Target, a DUF4031 domain-containing protein: MTVYVDSLMSRGWKMRGHSVKNCHMFTDGDISELHDMAEAIGMKRSWFQNKRVPHYDLREVRRNDAIKLGAVSVTNREAVLIWRKMK

Starting minibinder, 93 residues: QIPESELSPSEREARIQAEYRASGGPPGMVAPDSELGRVLQRVVRMLKAGKVDDAVRYLREQEVTFQPKHARAYFRKNGVSAATAAEVIRRMQ

The site centres on target Trp13, which the binder surrounds with Val30, Leu36, Leu40, Val64, Phe66, Ala71 and Tyr74, while a short binder strand pairs with the backbone alongside. The binder's first helix lies against target Val80 and Trp83, and the following loop runs past target His24, Asn22 and Trp47. Several target arginines pair with binder acids. All structures and binding effects here are computed predictions, not experimental observations.

## Candidate 1: positions 35, 36 and 67

Glu35Lys, Leu36Met and Gln67Tyr together are predicted to be harmful. Lys35 replaces a salt bridge to target Arg16 with a like charge, a plausible cause, though the swaps are not separated. Met36 keeps the leucine's partners and Tyr67 adds a backbone hydrogen bond to target Gly12, but the starting design remains the parent sequence.

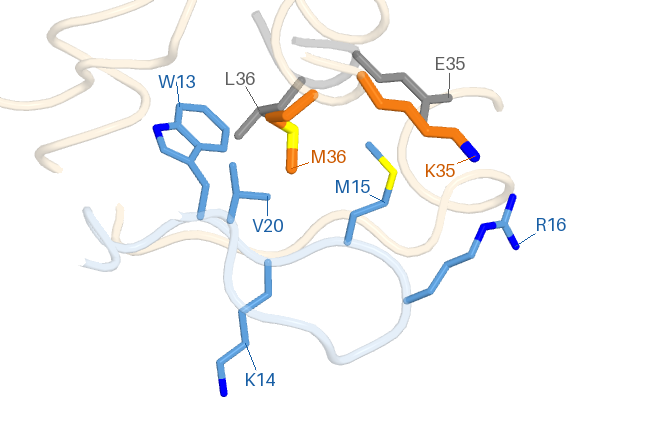
Leu36Met and Glu35Lys near target Trp13, Met15 and Arg16, with old side chains gray, new ones orange and target residues blue. These views use one predicted model apiece and draw its polar contacts as dashes; the text goes by what most predictions agree on, which may be fewer bonds.

## Candidate 2: a longer acid

Asp33Glu is predicted to be harmless, with no gain, and is not kept. The loop aspartate forms salt bridges with target Arg59 and Arg62; glutamate loses both and retains only the packing on target Trp47. The contacts do not explain why this costs so little.

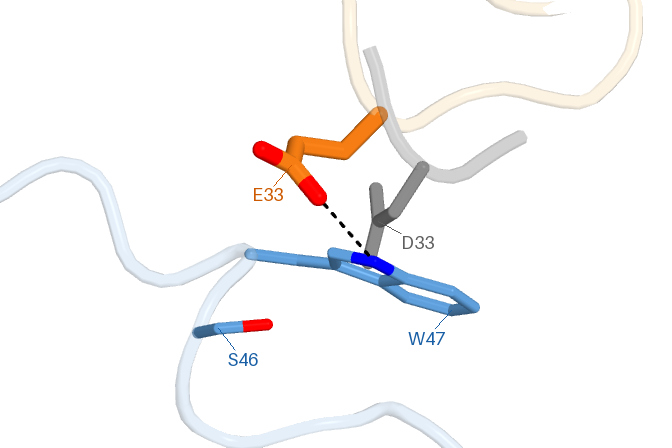
Asp33Glu near target Ser46 and Trp47, with the old binder laid onto the new pose.

## Candidate 3: a loop proline

The prediction for Pro32Val is harmful, so proline stays. Both residues rest against target Trp47, but nearby binder Pro26 and Met29 lose their packing on target His24. The proline ring probably helps hold this loop in shape.

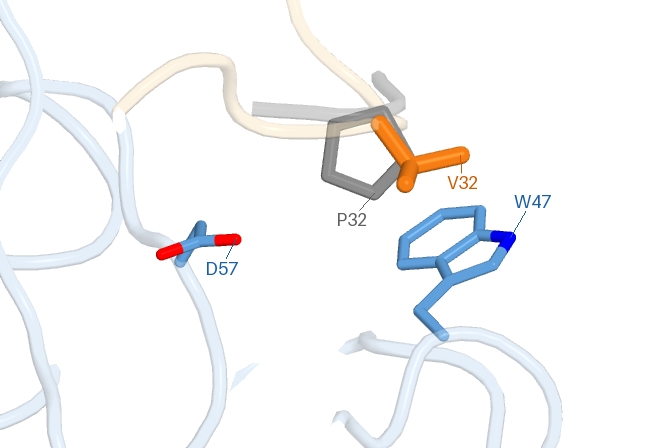
Pro32Val beside target Trp47 and Asp57.

## Candidate 4: three aromatics

Combining Glu19Trp, Leu36Tyr and Ala71Tyr is predicted to be severely harmful, and the set is dropped. No reliable pose emerges, so only the old contacts offer clues. Binder Glu19 pairs with target Arg84, while Leu36 and Ala71 touch target Trp13. The swaps remove that charge and may overcrowd the tryptophan's pocket.

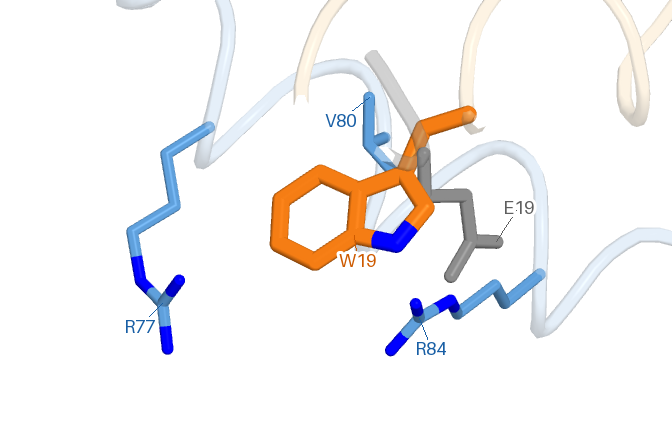
Glu19Trp with target Arg77, Val80 and Arg84.

## Candidate 5: positions 31, 36 and 63

Ala31Arg, Leu36Arg and Glu63Val are predicted to be very harmful as a group and are discarded. The binder can no longer be placed with confidence. In the parent sequence, Ala31 lies against target Leu58 and Arg59, Leu36 against target Trp13, Met15 and Val20, and Glu63 against target Arg16. Long cations probably suit neither the basic neighbour nor the nonpolar patch.

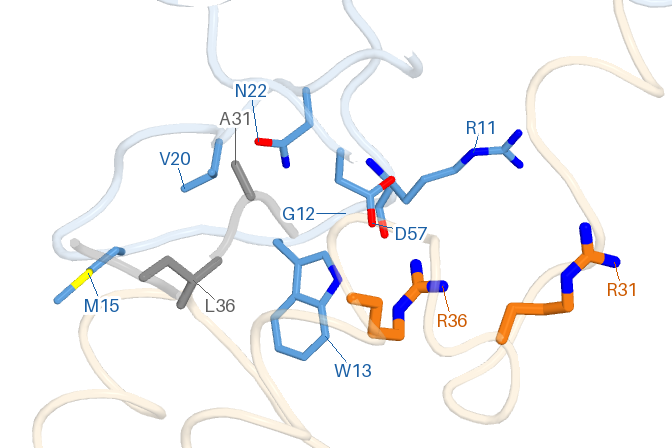
Ala31Arg and Leu36Arg laid onto the earlier pose, near target Trp13, Met15, Val20 and Asn22.

## Candidate 6: a loop glycine

Gly25Ile is predicted to be helpful and enters the parent sequence. Glycine only grazes the target, whereas isoleucine packs against target His24, Val53 and Trp83. Filling this space with a branched nonpolar side chain seems to outweigh losing binder Tyr20's hydrogen bond to target Asn76 and binder Pro26's contact with target His24.

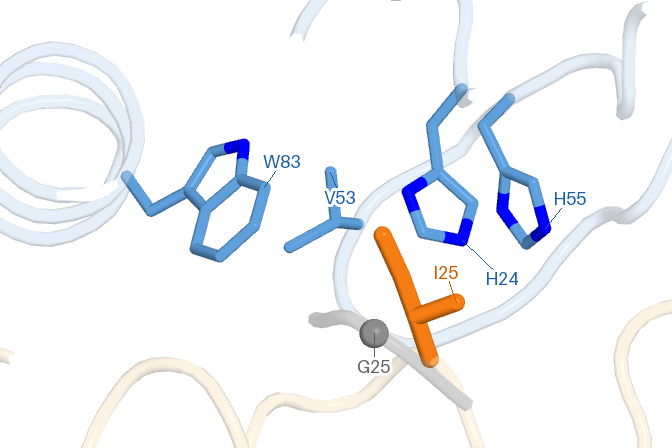
Gly25Ile among target His24, Val53, His55 and Trp83, with the old binder laid onto the new pose.

## Candidate 7: positions 26, 29 and 70

Pro26Thr, Met29Ser and His70Asp make a helpful set in the prediction, and all carry forward. Where Met29 spreads across target Arg11, Asn22, Cys23, His24 and Asp57, Ser29 hydrogen-bonds to Asn22 and His24. A small hydroxyl may suit this polar patch, though it cannot take sole credit. Position 26 has no stable contact either way, and Asp70, in the fourth helix, gives up a hydrogen bond to the backbone of target Arg11.

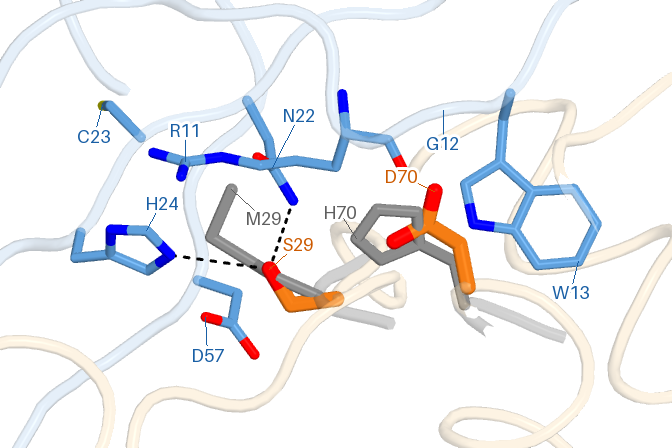
Met29Ser and His70Asp with target Arg11, Asn22, His24 and Asp57.

## Candidate 8: positions 30, 58 and 77

Val30Ser, Tyr58Leu and Lys77Ser are jointly predicted to be harmful, leaving the parent sequence unchanged. The binder loses Val30's packing on target Trp13 and Lys77's hydrogen bond to target Gln49, and its Ser29 side chain releases target Asn22 and His24. Any of these could matter. Position 58 stays off the interface.

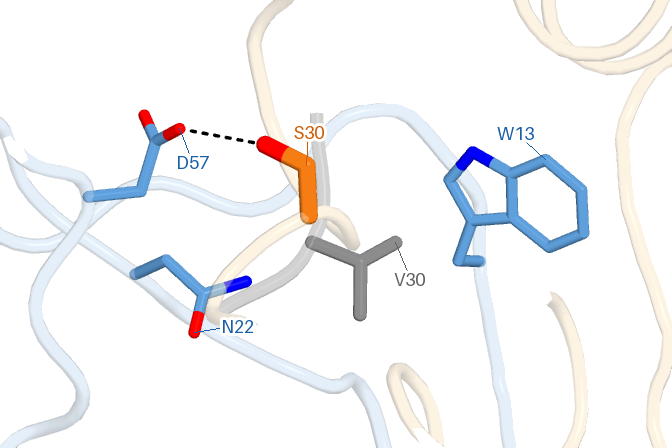
Val30Ser near target Trp13, Asn22 and Asp57.

## Candidate 9: a shorter acid

On its own, Glu4Asp is predicted to be harmless, and it is not adopted. This residue in the N-terminal loop trades a salt bridge with target Arg77 for one with target Arg84, apparently an even exchange.

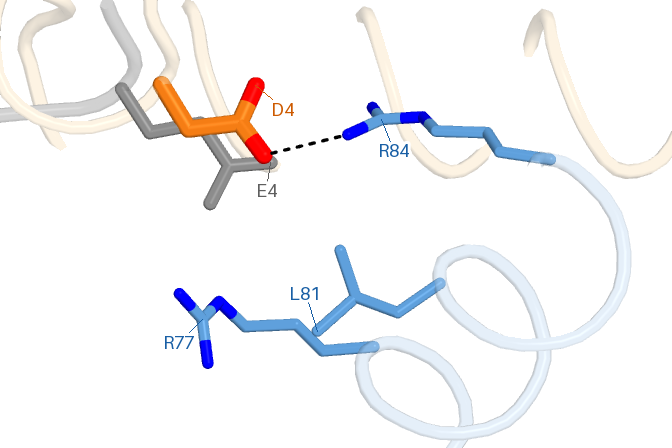
Glu4Asp beside target Arg77, Leu81 and Arg84.

## Candidate 10: just before the strand

Glu63Gly comes out as harmless in the prediction, and the parent sequence keeps glutamate. Glycine loses the packing against target Arg16 but preserves the backbone hydrogen bond to it, suggesting that the main chain does the work here.

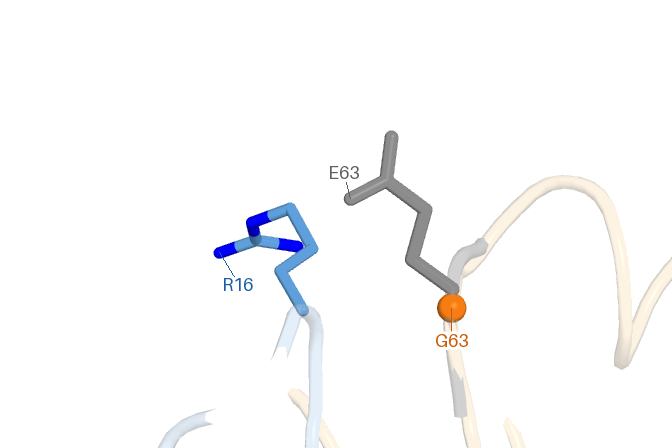
Glu63Gly next to target Arg16.

## Candidate 11: positions 20, 40 and 62

Tyr20Phe with Leu40Met and Gln62Glu is predicted to be harmful and is set aside. Phe20, in the first helix, still touches target Trp83 but lacks the hydroxyl for hydrogen bonds to target Asp6 and Asn76. That is the likeliest cost, since Met40 stays on target Trp13 and Glu62 gains a salt bridge to target Arg16.

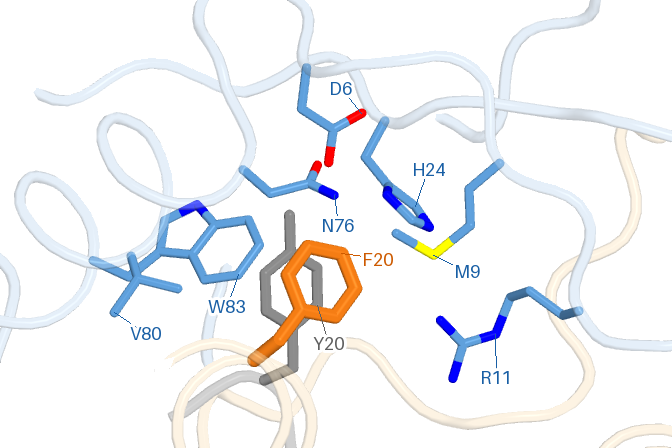
Tyr20Phe among target Asp6, Met9, His24, Asn76 and Trp83.

## Candidate 12: positions 34, 66 and 74

The predicted effect of Ser34Lys, Phe66Met and Tyr74Pro is strongly harmful, and none is retained. With no dependable pose, the reasons are guesses. Two rings that flank target Trp13 disappear, proline may disrupt the binder's fourth helix, and lysine brings positive charge where serine touches target Arg59.

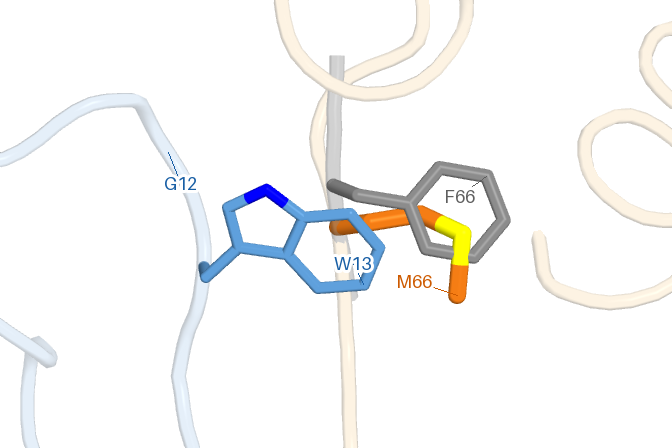
Phe66Met with target Gly12 and Trp13.

## Candidate 13: the first helix

Arg21Val is predicted to be helpful and joins the parent sequence. Neither residue contacts the target consistently, so the effect looks indirect. Elsewhere, binder Glu13 replaces Glu4 as the partner of target Arg77, binder Ile16 regains target Val80, and binder Ser23 leaves target Val53. Removing a positive charge near an arginine-rich surface may contribute.

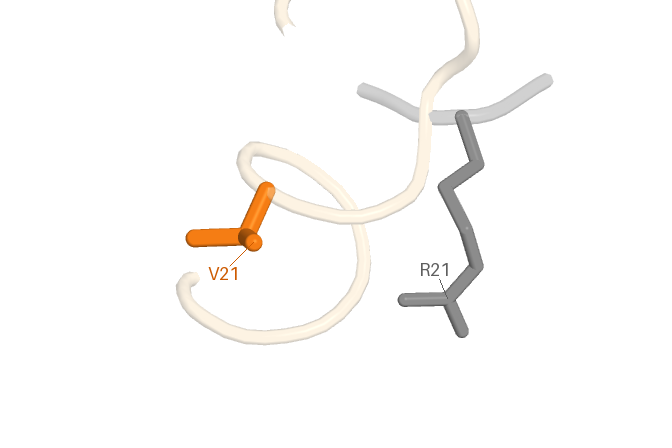
Arg21Val, with the old binder laid onto the new pose and no target residue close enough to draw.

## Candidate 14: just after the strand

Gln67Glu is predicted to be harmless but brings no advantage, so glutamine stays. Both residues make the same backbone hydrogen bond with target Gly12, and glutamate's added packing there seems to count for little.

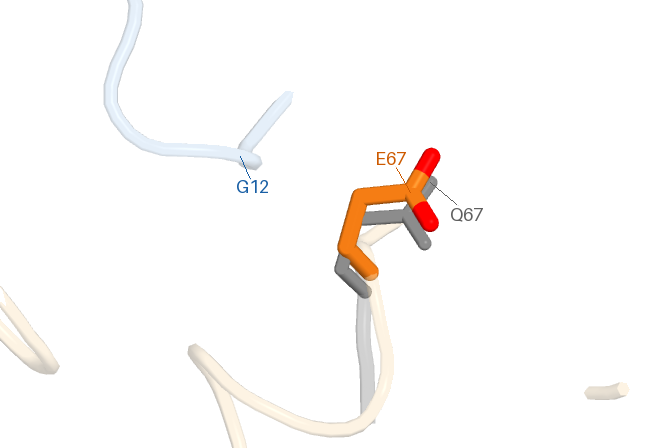
Gln67Glu beside target Gly12.

## Candidate 15: three acidic positions

Together, Asp33Arg, Glu35Gln and Asp70Met are predicted to be highly harmful and go no further. Salt bridges from binder Asp33 to target Arg59 and Arg62 vanish, as does the one from binder Glu35 to target Arg16. Met70 only brushes the target. Since Asp33Glu loses its bridges without penalty, the trouble may lie in Arg33's like charge beside target Arg62, or in removing several acids at once.

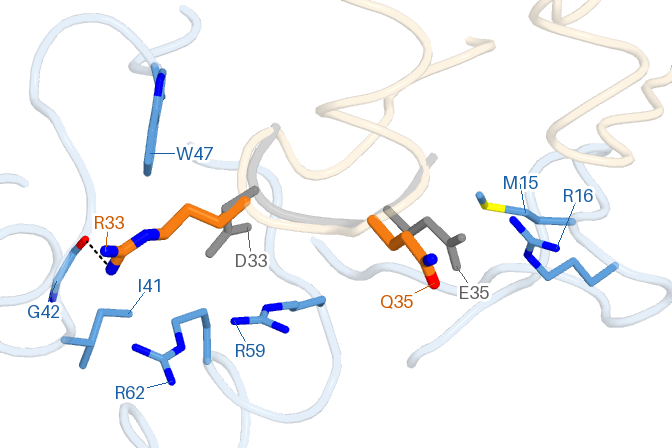
Asp33Arg and Glu35Gln with target Met15, Arg16, Trp47, Arg59 and Arg62.

## Candidate 16: positions 4, 27 and 58

Glu4Asp, Pro27Lys and Tyr58Leu are predicted to be helpful in combination, and all are kept. Position 4 pairs with target Arg84 before and after, and the other two make no lasting target contact. Elsewhere, the backbone of binder Ala22 gains a hydrogen bond to target Arg52, and binder Ser29 gains one to target Asn22. A subtle loop adjustment is possible, but the contacts do not identify the responsible swap.

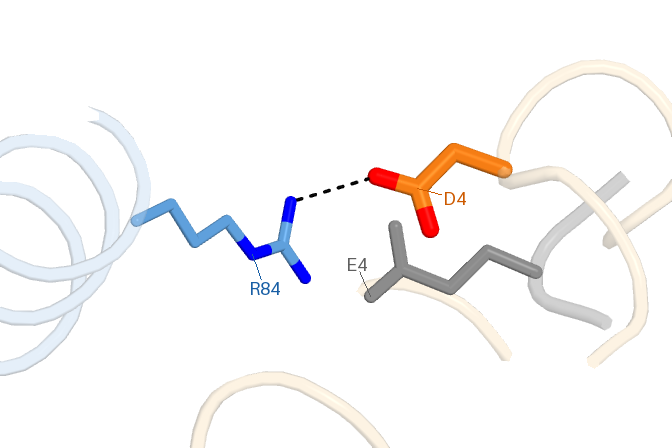
Glu4Asp beside target Arg84.

## The resulting design

Candidate 16 is the best overall: QIPDSELSPSEREARIQAEYVASGITKGSVAPDSELGRVLQRVVRMLKAGKVDDAVRLLREQEVTFQPKDARAYFRKNGVSAATAAEVIRRMQ

It carries Glu4Asp, Arg21Val, Gly25Ile, Pro26Thr, Pro27Lys, Met29Ser, Tyr58Leu and His70Asp. It is predicted to be far better than the start, with a confidently modelled interface. Only Gly25Ile and Arg21Val show their benefit as single swaps.

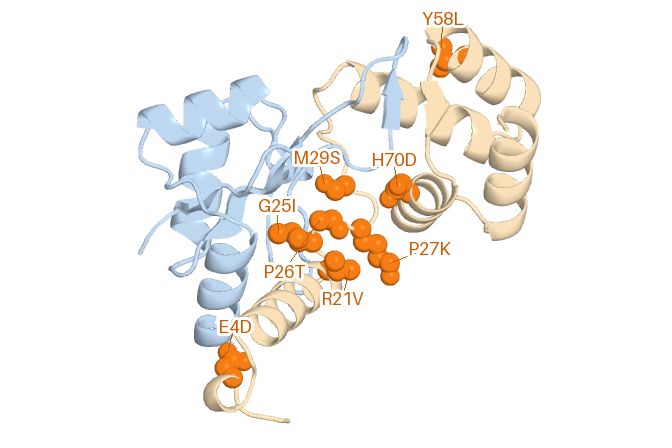
The final complex, with the target pale blue, the binder pale orange and side chains that differ from the start as orange spheres.

## What this target wants

The predictions favor a nonpolar enclosure for target Trp13, built from binder Val30, Leu36, Leu40, Val64, Phe66, Ala71 and Tyr74. Beside it, binder positions 63, 65 and 67 pair backbone to backbone with the target, and 63 and 67 each tolerate a different side chain.

Along the binder's first helix and loop, they favor tyrosine at 20 to reach target Asp6, a branched hydrophobe at 25 against target His24, Val53 and Trp83, and proline at 32 on target Trp47. Valine is preferred to arginine at 21, and a small hydrogen-bonding residue probably suits 29. Acids at binder positions 4, 19, 33 and 35 complement the target's arginines.

The warnings come mostly from combined swaps and are therefore less certain. The predictions disfavor positive charge at binder positions 31 and 33 to 36, bulkier residues crowding target Trp13, and stripping away the nonpolar side chains that enclose it.